# Fitting a minibinder to a sensor of an ECF-type sigma factor

A helical surface that mixes nonpolar side chains with lysines and arginines poses an awkward chemical problem. A binder must cover the oily patches without stranding charged groups away from water or a partner. Here the surface belonged to a sensor of an ECF-type sigma factor from Flavobacteriia (possibly one domain of it), and the design was a 63-residue minibinder. All structures and binding effects described here were predicted by computer, not measured.

Target sequence: MKKTITFICFSIFLSISINAQMSREGRKKIKALKVAYLTEQMNLTTAEAEKFWPVYNTYNTTQYSIRNNYKASVKKVEKEYEDLSSVSEEEAKKLVALKLVTDKKLYDSQEKFTKKIESIISYKKILKLQIAEMEFGRKLMRKYKHRDRDSDRKN

Starting binder: DSDFEEVLEKGVEVISQVPNVSKEEAREIVRTIAKNSDVSWSDEDIEIMGDIVMDILQEVKNQ

The binder faced the target with helices 1 and 3. Its F4, I48 and I52 gathered around the target's M141, while its L57, V60 and K61 met the target's M22. Acidic binder residues formed salt bridges with the target's K29, K34, K71 and K145. A script chose the swaps, and each mutant was compared with the parent sequence, meaning the best design up to that point.

## 1. D55L

The D55L mutant ranked lower than the parent sequence and was discarded. In helix 3, the aspartate had both rested against the target's Y144 and hydrogen-bonded to it. Leucine still touched the tyrosine but could not form that bond, and the binder's L8 also lost contact with the target's I30. The polar interaction was probably worth more than the added nonpolar surface.

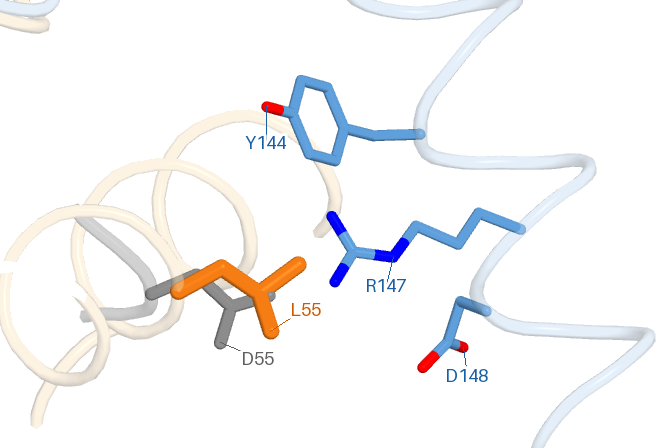
D55L is shown with the old side chain in gray, the new one in orange, and the target's Y144, R147 and D148 in blue. Only one of the repeated predictions is pictured each time, with dashes for its possible hydrogen bonds; the text follows the consensus of the predictions, so the two can differ.

## 2. S2E

S2E left the ranking essentially unchanged, so the parent sequence stood. The serine at the start of helix 1 had only grazed the target's R67, and glutamate found no lasting partner. Simply placing an acid near basic residues did not produce a salt bridge.

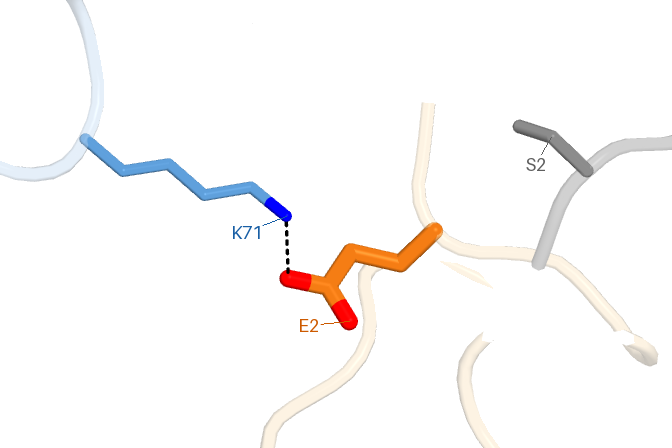
S2E appears beside the target's K71, with the old binder overlaid on the new pose.

## 3. I56M

The helix 3 swap I56M was expected to reduce affinity and was dropped. Isoleucine had fitted against the target's G26, K29 and I30, whereas methionine missed G26. Contacts shifted elsewhere too, with the binder's F4 trading the target's F136 and L140 for R138. Glycine leaves a shallow hollow on a helix, which a branched side chain may have filled better than a long, flexible one.

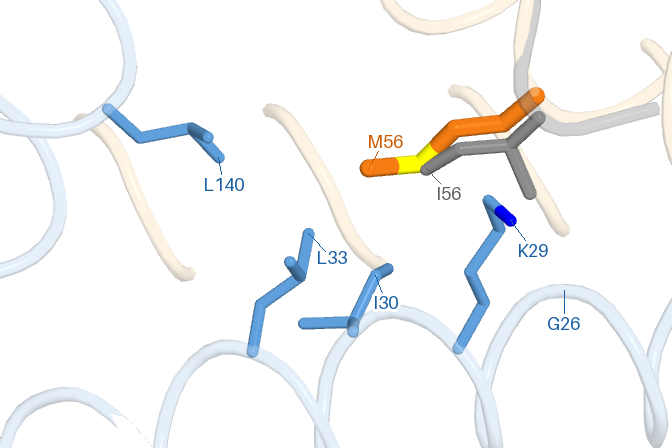
I56M is drawn among the target's G26, K29, I30, L33 and L140.

## 4. K61M

With K61M, the mutant ranked level with the parent sequence and was not kept. Near the end of helix 3, lysine had leaned on the target's M22, which methionine scarcely reached. A backbone hydrogen bond appeared between the binder's D1 and the target's E133, without any net benefit.

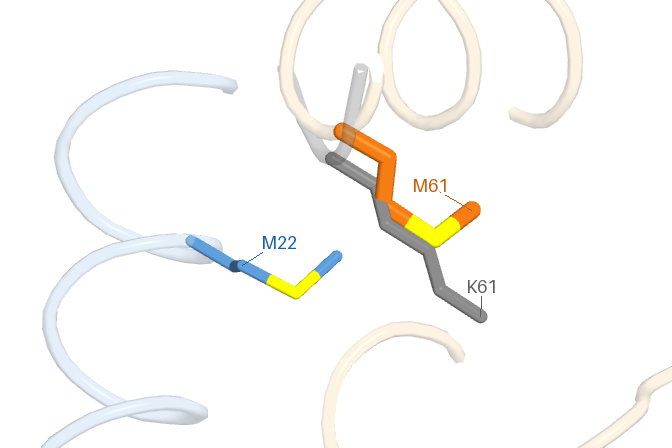
K61M is shown next to the target's M22.

## 5. S16N

S16N ranked lower, and serine stayed. This helix 1 residue had sat against the target's S23. The mutant could not be placed on the target with confidence, so its contacts offered no explanation. Crowding by the larger amide was one possibility.

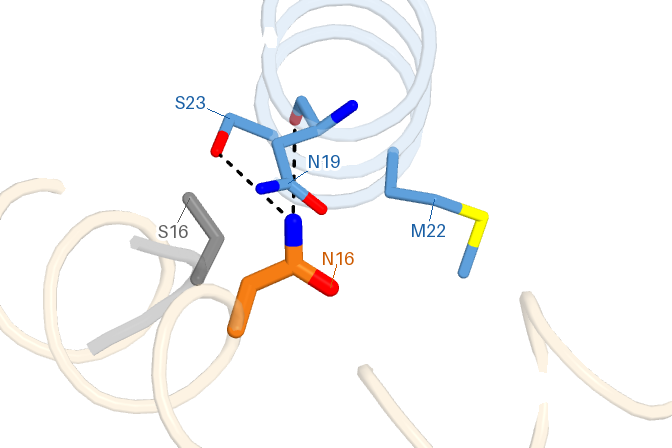
S16N appears with the target's N19, M22 and S23.

## 6. E9Y/E13D

The double swap E9Y/E13D was expected to enhance affinity, and this mutant became the parent sequence. In helix 1, E9 had lain against the target's R27, and tyrosine covered both R27 and I30. One turn along, E13 had only brushed the target's S23 and R27, whereas aspartate hydrogen-bonded to S23 and formed a salt bridge with R27. The binder's F4, V12 and S16 also adjusted their contacts.

An aromatic ring can lie along an arginine while a carboxylate pairs with its charged tip, so the swaps may have complemented each other. Because they arrived together, neither could be given sole credit.

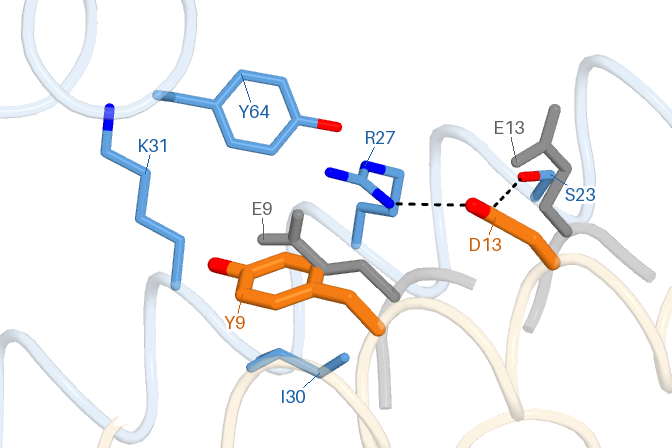
E9Y/E13D is shown with the target's S23, R27, I30, K31 and Y64.

## 7. D13Y

D13Y lowered the ranking, so the parent sequence kept its aspartate. Tyrosine gave up the hydrogen bond to the target's S23 and the salt bridge to R27, and hardly touched either residue. Given the loose contact made earlier by glutamate, this helix 1 position seemed to suit an acid with a short reach.

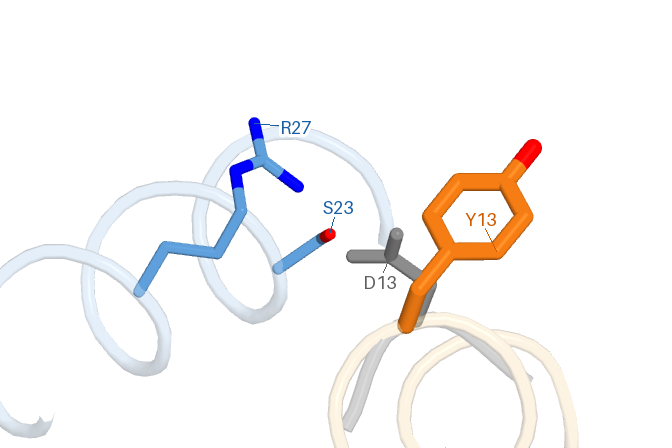
D13Y is drawn beside the target's S23 and R27.

## 8. D1S/L57A

Together, D1S/L57A ranked lower, and neither swap was carried forward. At the binder's N terminus, serine replaced a faint contact with the target's E133 and M134 by a backbone hydrogen bond to M134. In helix 3, alanine lost leucine's contact with the target's M22. Uncovering that methionine was a plausible cost, although the swaps were not tested separately. The binder's E5 also came near the like-charged target E133, and its I56 left the target's G26.

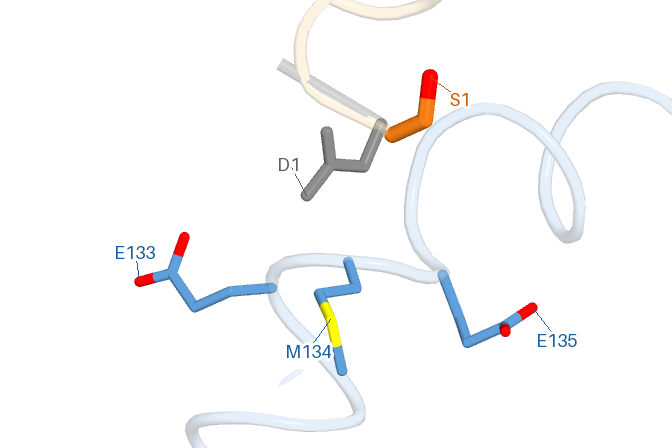
The D1S swap appears with the target's E133, M134 and E135.

## 9. V60N

A large loss of affinity was predicted for V60N, which was rejected. Valine in helix 3 had nestled against the target's M22 and E25, but asparagine made only glancing contact with these and G26. The two side chains are similar in size, which pointed to polarity as the problem: an amide gains little from leaving water to face methionine.

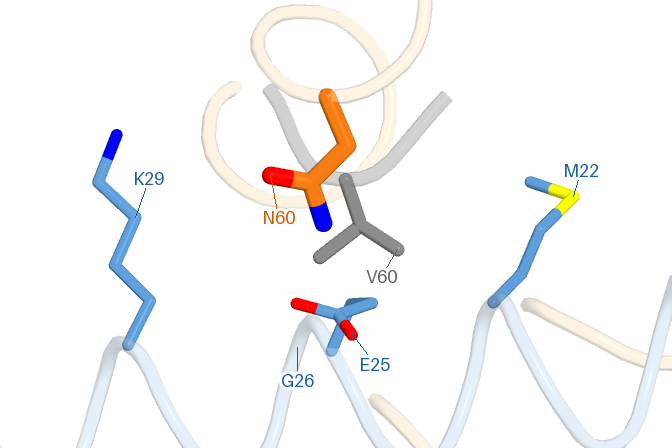
V60N is shown near the target's M22, E25 and G26.

## 10. V60I

At the same position, V60I made no appreciable difference to the ranking, and valine remained. Isoleucine preserved the contacts with the target's M22 and E25, while others came and went elsewhere. Read alongside V60N, this suggested that the site needed a nonpolar side chain and tolerated an extra carbon without rewarding it.

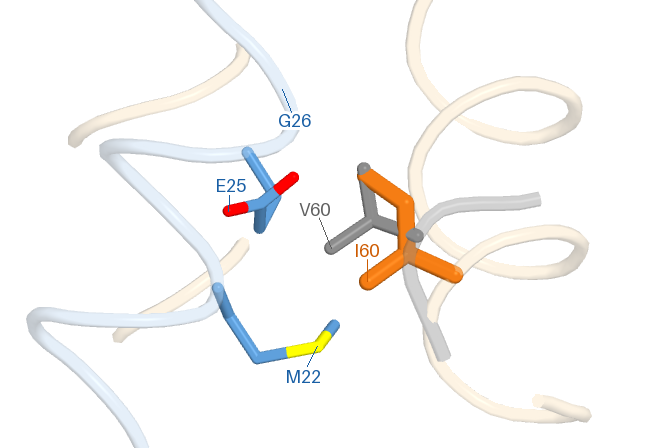
V60I is drawn with the target's M22, E25 and G26.

## 11. V12E

The V12E mutant ranked far lower and was set aside. Valine in helix 1 had covered the target's G26 and I30, and glutamate touched both, plus S23. None of these could balance a negative charge, so the likely penalty came from partly burying a carboxylate. Touching more of the target did not mean a better match.

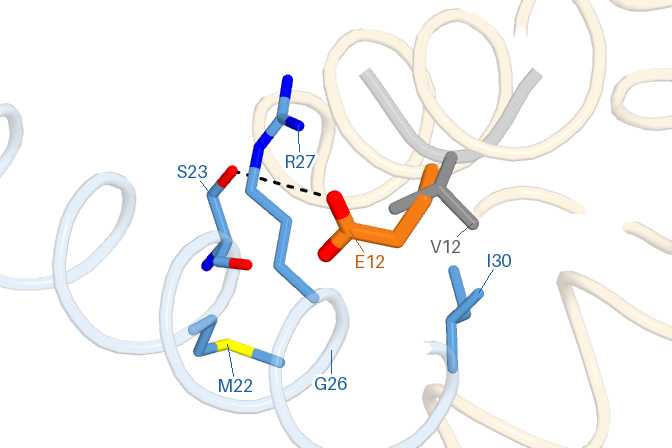
V12E appears among the target's M22, S23, G26, R27 and I30.

## 12. D51L

D51L ranked higher and entered the parent sequence. The aspartate in helix 3 had pressed against the target's Y144, yet leucine only skimmed Y144 and D148, so direct packing did not explain the gain. Removing an acid near the target's D148 may have eased repulsion, and leucine also favors a helix more than aspartate does. Among other shifts, the binder's F4 regained the target's F136 and L140, and its D55 paired with the target's R147.

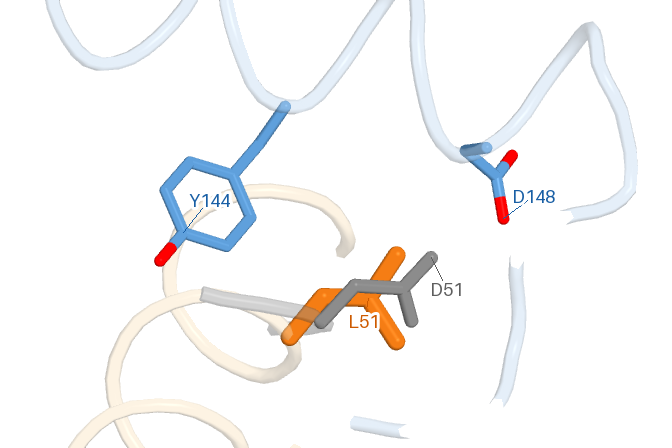
D51L is shown beside the target's Y144 and D148.

## 13. N36E

In helix 2, N36E was expected to enhance affinity and was carried forward. Asparagine had made a backbone hydrogen bond with the target's K75, whereas glutamate had no persistent contact. Elsewhere, the binder's M49 returned to the target's M141, and its D55 lost the salt bridge to the target's R147. These contacts did not clearly account for the result. A steadier helix or longer-range attraction to the basic target might have contributed.

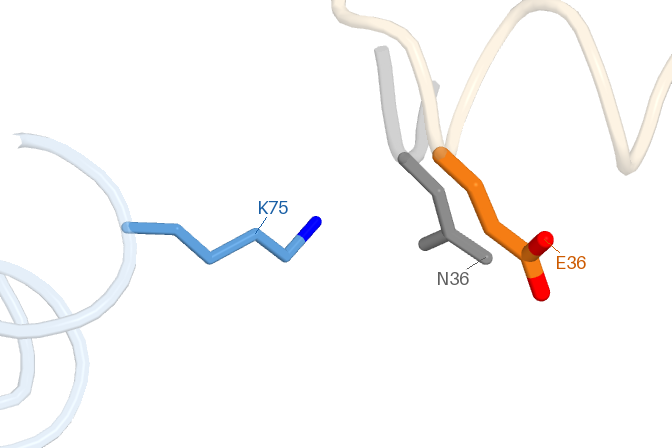
N36E is drawn with the target's K75.

## 14. S2Y

S2Y ranked about the same as the parent sequence and was not adopted. Serine by now rested on the target's R67, and tyrosine reached Y64 as well. With glutamate also having made no difference, this end of helix 1 appeared fairly indifferent to its side chain.

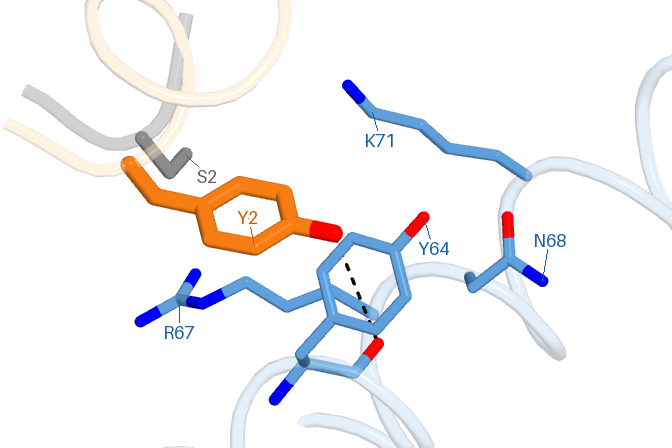
S2Y appears with the target's Y64, R67, N68 and K71.

## 15. I48M/I52V

Reduced affinity was expected from I48M/I52V, so both isoleucines stayed in helix 3. Methionine still met the target's M141 and K145, and valine still met its L140, M141 and Y144. However, the binder's D55 lost its hydrogen bond to the target's Y144, and binder residues W41 and I56 lost contact with the target's M141 and G26, respectively. The altered shapes may have disturbed the surrounding fit, though neither swap could be singled out.

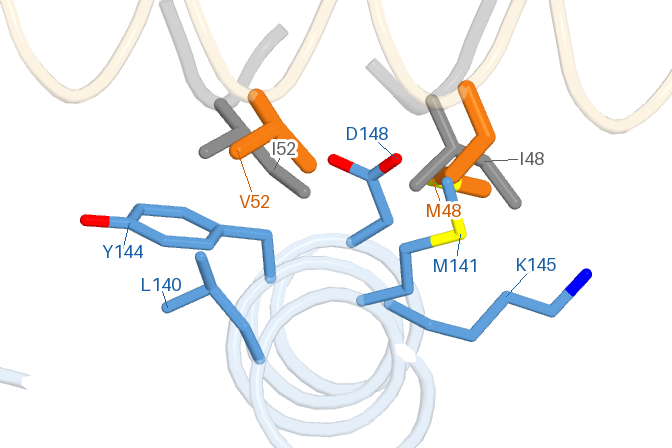
I48M/I52V is shown with the target's L140, M141, Y144, K145 and D148.

## 16. S16A

The ranking held steady with S16A, and the parent sequence was retained. Like serine, alanine sat against the target's M22 and S23, while the neighboring binder residue Q17 picked up the target's N19. The hydroxyl seemed dispensable. Since asparagine had ranked lower in an earlier parent sequence, small size was probably what mattered at this spot in helix 1.

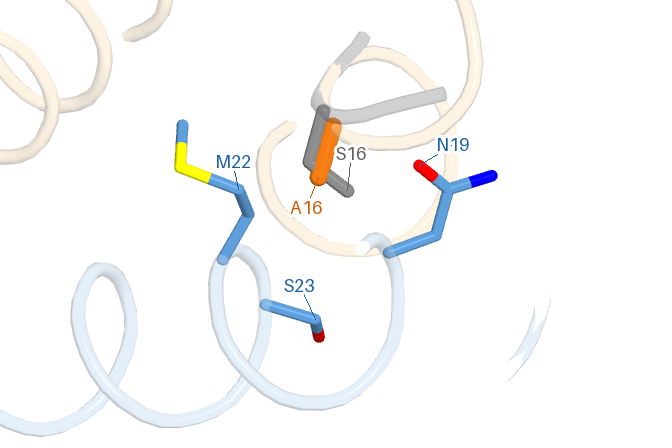
S16A is drawn near the target's N19, M22 and S23.

## 17. Y9K

Y9K ranked lower, leaving tyrosine in place in helix 1. Lysine touched the same target residues, R27 and I30, so the partners alone did not explain the drop. It did bring a positive charge close to an arginine, and like the original glutamate it lacked a broad ring to cover this surface. Either could have been costly.

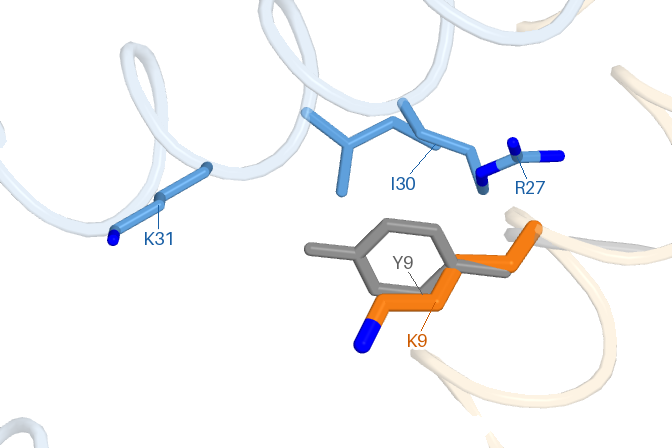
Y9K appears beside the target's R27, I30 and K31.

## The resulting design

The best design overall carried E9Y/E13D/N36E/D51L. It ranked far higher than the starting binder, and its interface was predicted with confidence.

Final binder: DSDFEEVLYKGVDVISQVPNVSKEEAREIVRTIAKESDVSWSDEDIEIMGLIVMDILQEVKNQ

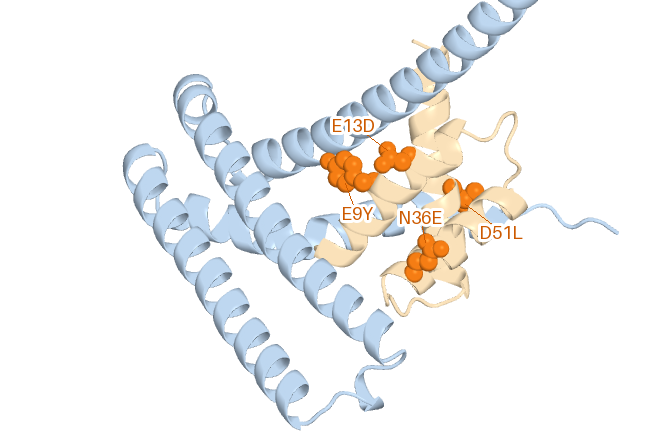
The final complex is shown with the target in pale blue, the binder in pale orange, and the side chains that differ from the start as orange spheres.

## What this target wants from a binder

The predictions favored nonpolar cover over two target patches. Around the target's L140, M141 and Y144, this came chiefly from the binder's aromatic F4 and branched I48 and I52, although F4 itself was never varied. Along the target's M22, G26 and I30, it came from the binder's V12, I56, L57 and V60. Branched nonpolar residues suited this stretch, with valine or isoleucine serving at position 60 and a small serine or alanine nearby at position 16.

Around those patches, the predictions favored well-placed partners: the binder's Y9 across the target's R27 and I30, its D13 against the target's S23 and R27, and its D55 at the target's Y144. Binder acids D3, E5 and E6 paired with target lysines but went untested. Leucine at binder position 51 and glutamate at 36 were preferred despite little direct contact, while the swaps tried at 2 and 61 mattered little.

Above all, the predictions argued against an acid at binder position 12 or a polar amide at 60. They also disfavored lysine at 9, a bulky ring at 13, asparagine at 16, leucine at 55 and methionine at 56, as well as reshaping 48 and 52 together.